# Fitting a minibinder to the strand and helices of a dehydrogenase

A β-strand at a binding site poses two chemical problems at once. Its backbone amides and carbonyls need hydrogen-bond partners, while the greasy side chains around it need cover from water. The target here, NADP-dependent 7-alpha-hydroxysteroid dehydrogenase from Stappiaceae, offers such a strand flanked by helices, and the binder is an 89-residue miniprotein. All structures and effects on binding described here come from computation, not from experiment.

Target sequence: MRLAKAVFPHIGNHGCGSFVAISGIEAGQPRLPFTLGPTRLALHGFIQLLADRYGRQGIRFNAVAPGLMESAHAEFHPEWTETVPMGRVGRNEEVGRTIAFLLSEASSYITGQCLTVDGGVNRPVGN

Starting binder: MTRFRQHFLLDEDGYPVVLAIERDDGSIILSEPPFDPDEYGLTPEETIREMARFIRDVLRAAYGDVEFTYEGLDADGNPVDVAPYVPDQ

Structure prediction before any mutation:
């Protein structure tokens, strides 16, 4: 709900064709607030609804969900990388380049997506 | 040079609930708090600083030399000066 209030005043005001939301930057442990859970699923659903509503106007809405990052305020926890398929934390540059890609014309046919940038930590839900 | 205006939306206890980042070209980046500040023992000011630091580092990695300005709104919609809490340039 609060995200909707932050987004609606800016839609169309600046001639903007792309929005990127950044969700959770510390994931990988079940007890951390940034593990894949109801909040992250709600954000993805909201992004899809916005993409549906504004797609015909050429306005795109996507989200980036970072995993364990070196730039977080968190201390280094080497044991957390044991659950990361790529075996390391992500670099700020890797998230930033994804954001820049989603804001650019290189992603002009991408909307309604949540891209996990987490080294493979996120497991598909379902069967 | 790319410039980003960062807008903190604060709750009634002063904790940031949303950070909206506006570019000069009109595109907008939104960030929810990436952590529960109570689990890390952070004050509202420390929470603002850590959000601003992360976004600064991410955007500098993507865009190189960037400038930031910071604005805040409290739960009632009144302006709040967040400059004392954000990281140095």
């Amino acid at each position: 709900m609060r995200l909707a209030k932050a987004v609606f005043p800016h839609i169309g005001n600046h001639g903007c064709g792309s929005f990127v939301a950044i969700s959770g930057i510390e994931a990988g442990q079940p007890r951390l607030p940034f593990t894949l859970g109801p909040t992250r699923l709600a954000l993805h659903g909201f992004i899809q609804l916005l993409a549906d509503r504004y797609g015909r106007q050429g306005i795109r809405f996507n989200a980036v969900a970072p995993g364990l990052m070196e730039s977080a305020h968190a201390e280094f926890h080497p044991e957390w990388t044991e659950t990361v398929p790529m075996g390391r934390v992500g670099r700020n540059e890797e998230v930033g380049r994804t954001i820049a890609f989603l804001l650019s014309e290189a992603s002009s046919y991408i909307t309604g997506q949540c891209l996990t940038v987490d080294g493979g930590v996120n497991r598909p839900v379902g069967n | 040079m790319t410039r980003f205006r960062q807008h903190f939306l604060l709750d009634e206890d002063g904790y940031p609930v949303v950070l909206a980042i506006e570019r000069d070209d009109g595109s907008i980046i939104l960030s929810e708090p990436p952590f529960d500040p109570d689990e890390y023992g952070l004050t509202p000011e420390e929470t603002i600083r850590e959000m601003a630091r992360f976004i600064r580092d991410v955007l500098r990695a993507a865009y190189g030399d960037v400038e930031f300005t910071y604005e805040g709104l409290d739960a009632d919609g009144n302006p709040v000066d967040v400059a004392p809490y954000v990281p140095d340039q």

In the starting model, the binder's third strand pairs with the target backbone at Val20 and Ile22, and the binder's first helix lies against the target helix running from Asn92 to Leu103. Each mutant is built on, and compared with, the best design so far, called the reference. Replacements are always in the binder.

## The paired strand and the helix beside it

Val18Ala + Ala20Leu + Ile28Thr + Met51Glu is expected to improve binding. The binder shifts, and the longer Leu20 reaches target His10, which Ile28 used to touch. Thr28 keeps the contact with target Phe19 and the backbone hydrogen bond to Val20, and adds one to target Ser18. Ala18 and Glu51 make little or no contact. Longer strand pairing may help, though no replacement can be credited alone. This mutant becomes the reference.

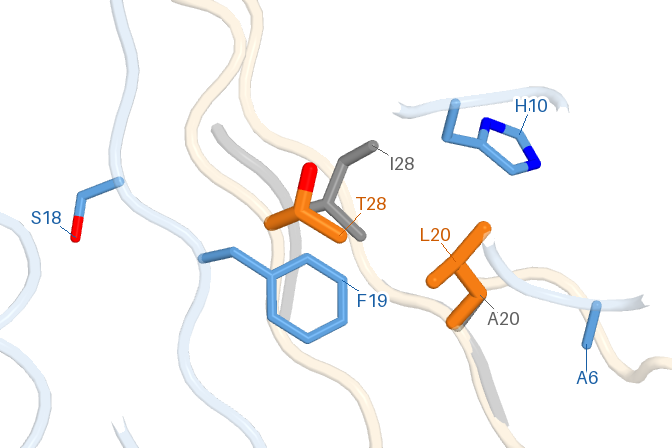
Ile28Thr and Ala20Leu near target Ala6, His10, Ser18 and Phe19, with old side chains in gray, new ones in orange and target residues in blue. Throughout, dashed lines are the polar contacts of just the one model drawn; the text counts only contacts that most of the models share.

Once Val58Ala + Glu71Asp is introduced, the binder is predicted to be neither tighter nor weaker. Val58 rests against target Asn92 and Val95, whereas alanine only grazes Asn92 and Gly96. Binder Phe54 picks up both of valine's partners, perhaps compensating. Position 71 stays off the target, and the reference stands.

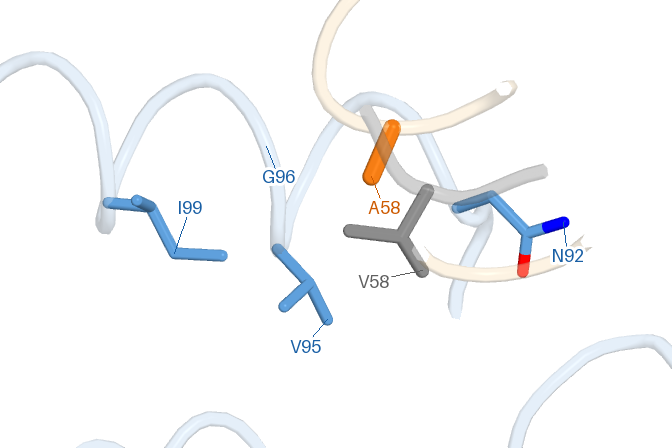
Val58Ala beside target Asn92, Val95, Gly96 and Ile99.

In the Ser27Pro + Tyr63Glu variant, the modelled interaction is greatly weakened. In the reference, Ser27 touches target Leu103 and Tyr63 covers target Ala100. The mutant cannot be placed reliably, so any explanation is tentative: proline lacks an amide hydrogen and distorts strands, while glutamate puts a charge where a ring met a nonpolar surface.

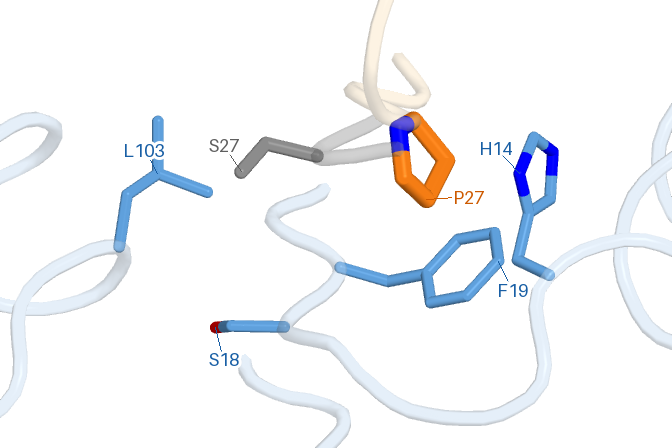
Ser27Pro with target His14, Ser18, Phe19 and Leu103.

Glu12His + Thr28Trp + Ile29Trp + Val58His is likely a major setback. Again, no trustworthy arrangement of the complex emerges. Glu12 only skims the target, but Thr28 belongs to the paired strand, Ile29 nestles among target Ile22, Ile99 and Leu103, and Val58 meets the target helix. Large rings may not fit these close quarters.

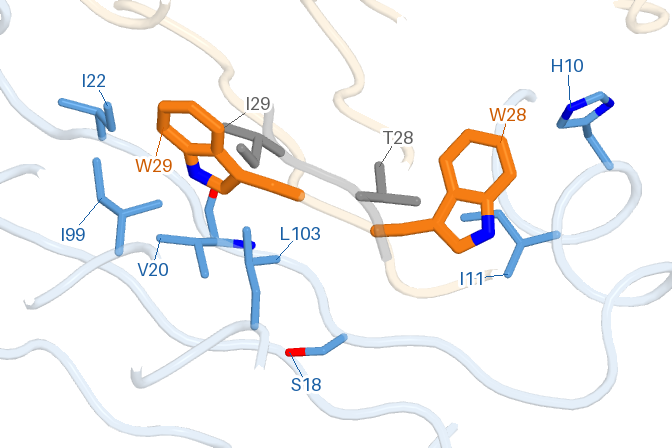
Ile29Trp and Thr28Trp among target His10, Ser18, Val20, Ile22, Ile99 and Leu103.

Thr28Ser + Tyr40Leu is expected to leave binding as is. Serine retains threonine's backbone bonds to target Ser18 and Val20 and its contact with Phe19, so the methyl group seems dispensable. In the binder's loop, Leu40 still touches target Gln29 but cannot form tyrosine's hydrogen bond to it. Neither replacement is kept.

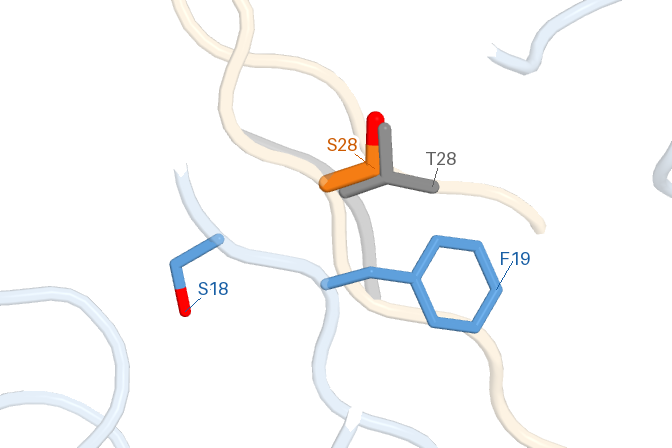
Thr28Ser beside target Ser18 and Phe19.

## Along the binder's helix

With Glu51Lys + Ala62Ile, the binder is predicted to become much weaker. Position 51 remains at the fringe, near target Ile25, despite its reversed charge. Ala62 sits against target Gly96, where the absence of a side chain lets helices approach closely. Isoleucine also reaches target Arg97, but binder Tyr63, Leu30 and Glu32 lose their contacts with target Ala100, Phe19 and Leu3, respectively. The branched side chain may be wedging the partners apart.

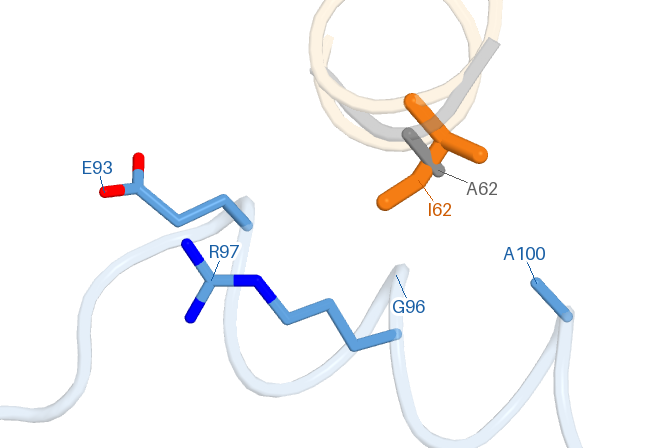
Ala62Ile facing target Glu93, Gly96, Arg97 and Ala100.

In the Arg23Lys + Ile55Met variant, the computed interaction is strengthened. Lys23 brushes target Leu103, where arginine had no lasting contact, and Met55 touches target Ile22 more lightly than isoleucine did. Binder Ser31 gains contact with that Ile22, and binder Pro34 with target Ile25, while other contacts lapse. These exchanges do not clearly explain the gain. Both replacements enter the reference.

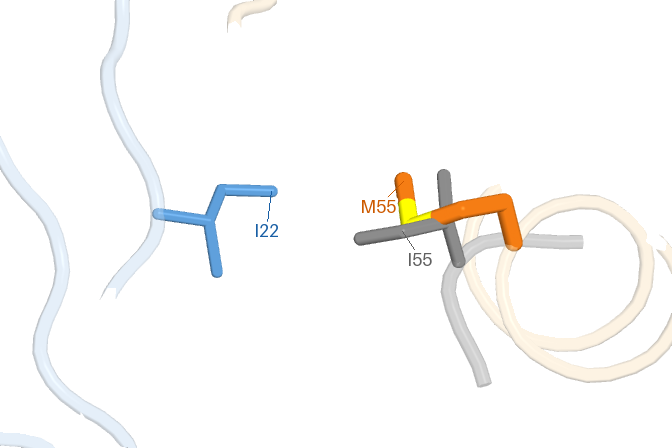
Ile55Met beside target Ile22.

## The ends of the paired strand

Thr28Leu + Pro33Lys + Pro34Lys + Ala62Asp is likely a setback. Leu28 keeps the backbone pairing and Phe19 contact while spreading onto target His10, Ile11 and Cys16. Lys33 grazes target Gly24 and Ile25, and Lys34 retains proline's contact with Ile25. Asp62 meets target Ala100 instead of Gly96. Losing the prolines may loosen the loop, and a carboxylate between helices is costly to strip of water. Either could outweigh the broader contact.

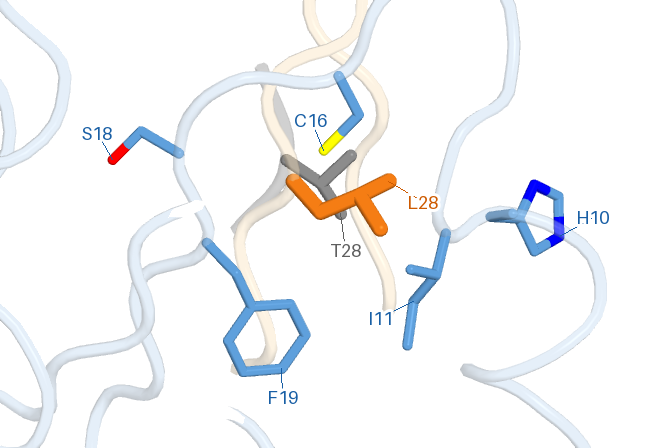
Thr28Leu among target His10, Ile11, Cys16, Ser18 and Phe19.

Leu20Met + Glu22His + Ser27Glu + Glu39Asn is expected to weaken binding sharply. Met20 still touches target His10, but His22 gives up glutamate's hydrogen bond to that residue and only skims target His14. Glu27 meets target Ser18 more loosely than serine did, and Asn39 loses a faint contact with target Gln29. The missing hydrogen bond and a poorly accommodated charge at 27 are plausible causes.

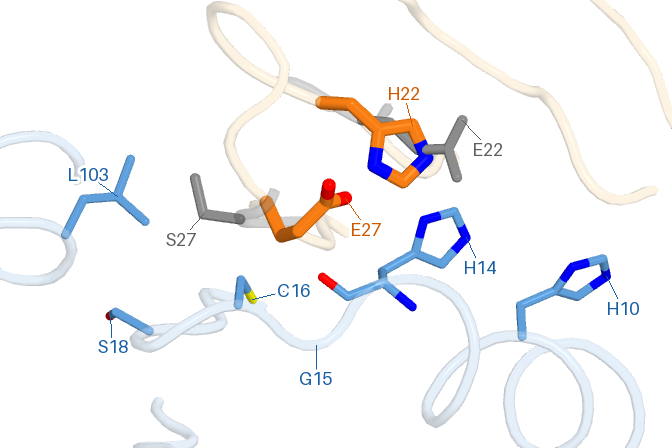
Ser27Glu and Glu22His near target His10, His14, Ser18 and Leu103.

Ser27Ala + Ser31Ala + Glu32Leu + Val58Gln yields what is predicted to be a weaker binder. Ala27 trades target Ser18 for Leu103, and Ala31 eases off target Ile22. Leu32 loses glutamate's hydrogen bond to target Ser23, but gains contact with target Leu3 and a backbone bond to Gly24. Gln58 adds hydrogen bonds to target Asn92 and the Gly96 backbone. With so much gained, the contacts leave the decline unexplained.

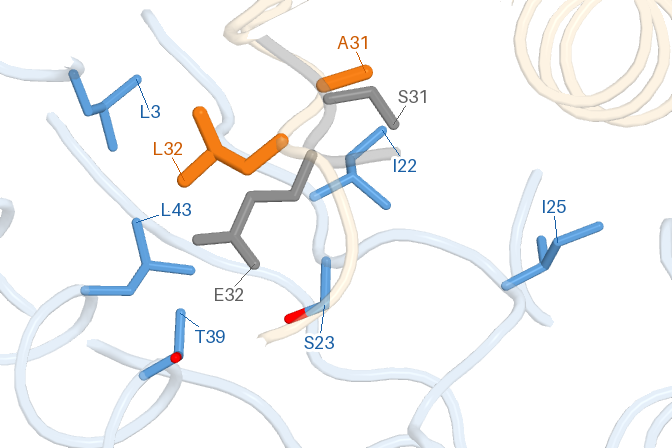
Glu32Leu and Ser31Ala near target Leu3, Ile22, Ser23 and Ile25.

In the Tyr15Glu + Ser27Asn variant, the modelled interaction grows stronger. Position 15 has no steady contact before or after. Where serine simply leaned on target Ser18, Asn27 hydrogen-bonds to the backbone of both target Ser18 and Leu103. Its short, neutral amide can donate and accept hydrogen bonds, which seems to suit this junction of strand and helix. The binder also shifts, adding a backbone bond from its Glu32 to target Gly24. Asn27 is the likelier contributor, though it is not tested alone, and both replacements are carried forward.

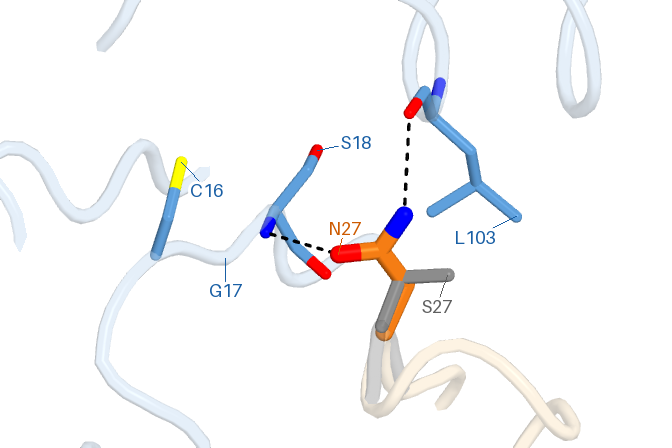
Ser27Asn with target Cys16, Gly17, Ser18 and Leu103.

## The rim and the hydrophobic center

Phe35Asp + Val58Ala is likely a wash. In the binder's loop, Asp35 keeps phenylalanine's contact with target Thr39 and adds a hydrogen bond, suggesting that this spot accepts either chemistry. Ala58 again draws back from the target helix as binder Phe54 takes up target Asn92 and Val95. The reference is unchanged.

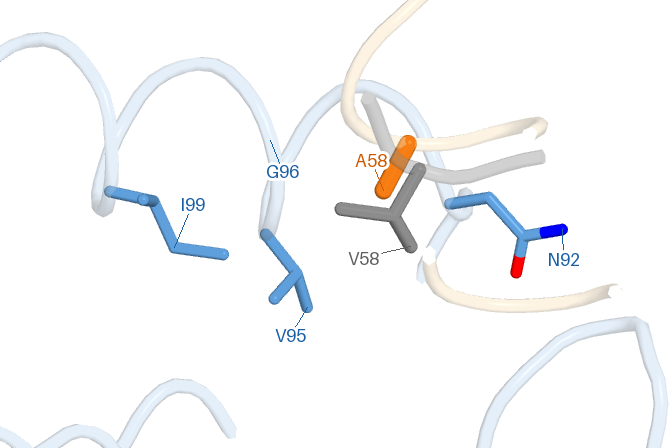
Val58Ala next to target Asn92, Val95, Gly96 and Ile99.

Leu10Phe + Val58Ala is expected to make no real difference to binding. Neither side chain at binder position 10 engages the target. Ala58 holds on to target Asn92 but releases Val95, and binder Phe54 once more covers both. This pair is not adopted.

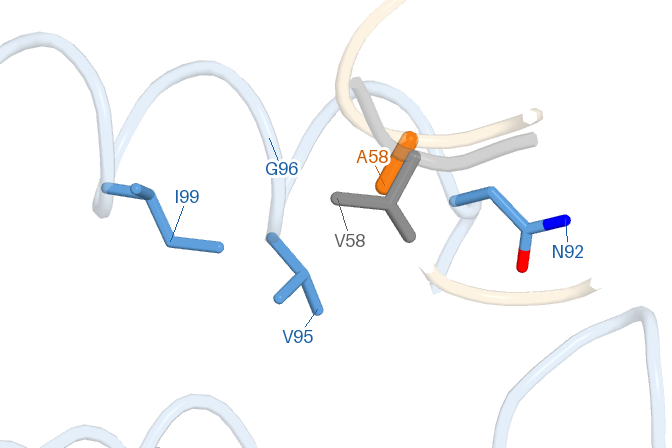
Val58Ala against the target helix bearing Asn92, Val95, Gly96 and Ile99.

Once Leu9Trp + Ile29Phe is introduced, predicted binding becomes far weaker. Trp9 touches target Ala6 just as leucine did. Phe29 keeps target Leu103 and reaches Val20, but abandons Ile22 and Ile99, and the binder's loop loses contact with target Glu26 and Thr39. A flat ring probably fits this aliphatic cluster less well than isoleucine, although Trp9 may share the blame.

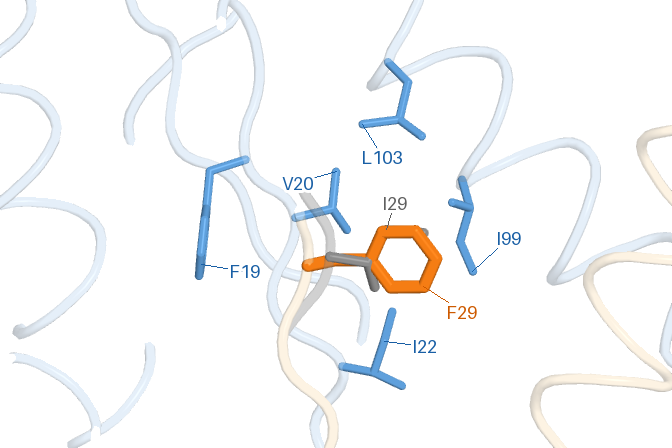
Ile29Phe among target Phe19, Val20, Ile22, Ile99 and Leu103.

In the His7Arg + Val58Ala variant, the computed interaction is preserved. Arg7 brushes target His10, where histidine had no steady contact. Binder Glu22 loses its hydrogen bond to His10, while binder Asp11 gains a salt bridge to target Arg2, possibly an even trade. Binder Phe54 again fills in for Val58, and the reference stays.

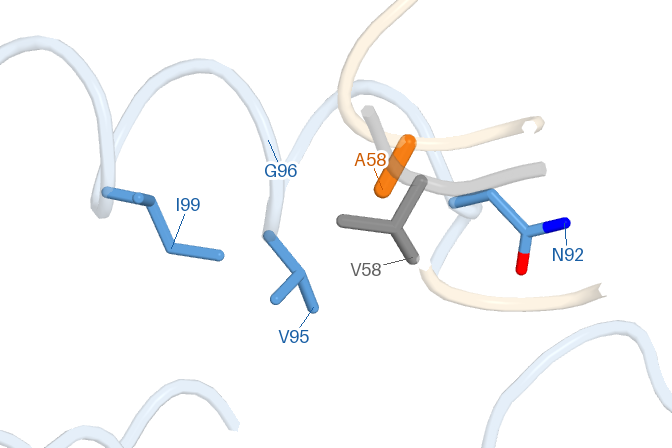
Val58Ala with target Asn92, Val95, Gly96 and Ile99.

Ile29Ser + Pro34Leu + Phe35Leu + Glu50Asn is likely a step backward. Small, polar Ser29 only grazes the target's Ile22, Ile99 and Leu103, probably leaving that cluster underfilled. The loop also rearranges: position 34 moves from target Ile25 and Glu26 to Gly24 and Pro66, position 35 moves from target Thr39 to His73, and binder Glu32 loses its backbone bond to Gly24. Position 50 stays clear of the target.

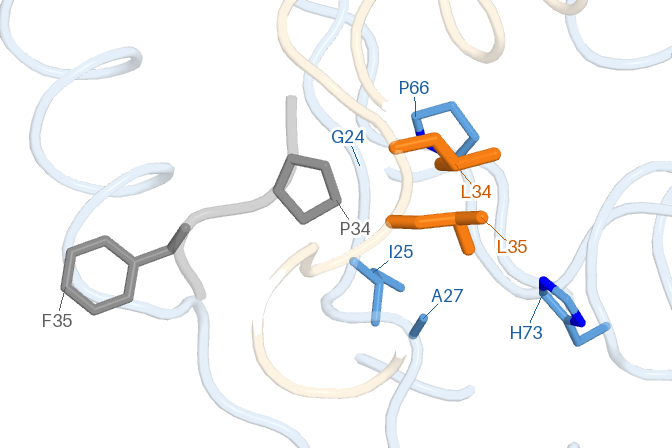
Pro34Leu and Phe35Leu, with the old binder laid onto the new pose, near target Gly24, Ile25, Ala27, Pro66 and His73.

## What this target asks of a binder

The best design carries Tyr15Glu + Val18Ala + Ala20Leu + Arg23Lys + Ser27Asn + Ile28Thr + Met51Glu + Ile55Met. It is predicted to bind far better than the starting binder, and its interface is modelled with confidence.

Final binder: MTRFRQHFLLDEDGEPVALLIEKDDGNTILSEPPFDPDEYGLTPEETIREEARFMRDVLRAAYGDVEFTYEGLDADGNPVDVAPYVPDQ

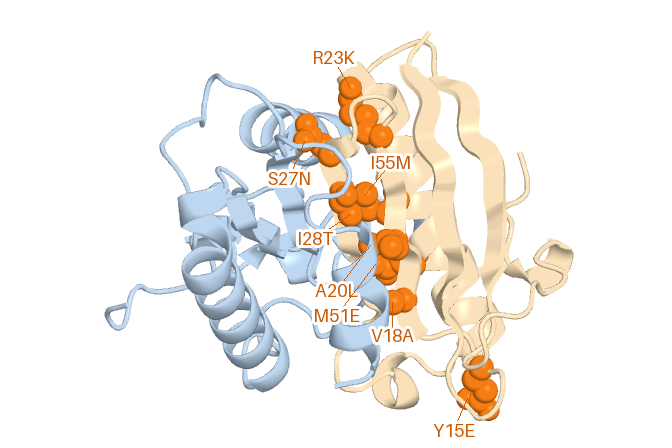
The whole final complex, with the target in pale blue, the binder in pale orange and side chains that differ from the start as orange spheres.

The predictions favor a binder strand whose residues 28, 30 and 32 pair with the target backbone from Ser18 to Gly24. Along it, they favor asparagine at 27, threonine or serine at 28, and isoleucine at 29 to fill the space among target Ile22, Ile99 and Leu103. Binder Leu30 covers target Val7 and Phe19, while binder Leu20 and Glu22 give target His10 a nonpolar neighbor and a hydrogen-bond partner.

On the binder's helix, the favored pattern is hydrophobic Phe54 and Met55, valine or alanine at 58, alanine at 62 opposite target Gly96, and Tyr63 over target Ala100. The rim looks more forgiving at binder positions 35 and 40, and in the best design binder Glu12 and Glu39 form salt bridges there with target Arg2 and Arg31.

The predictions lean against proline or glutamate at 27, aromatic rings or serine at 29, bulk or charge at 62, and removing Pro34. Each was tried only alongside other replacements, so these are cautions rather than isolated effects.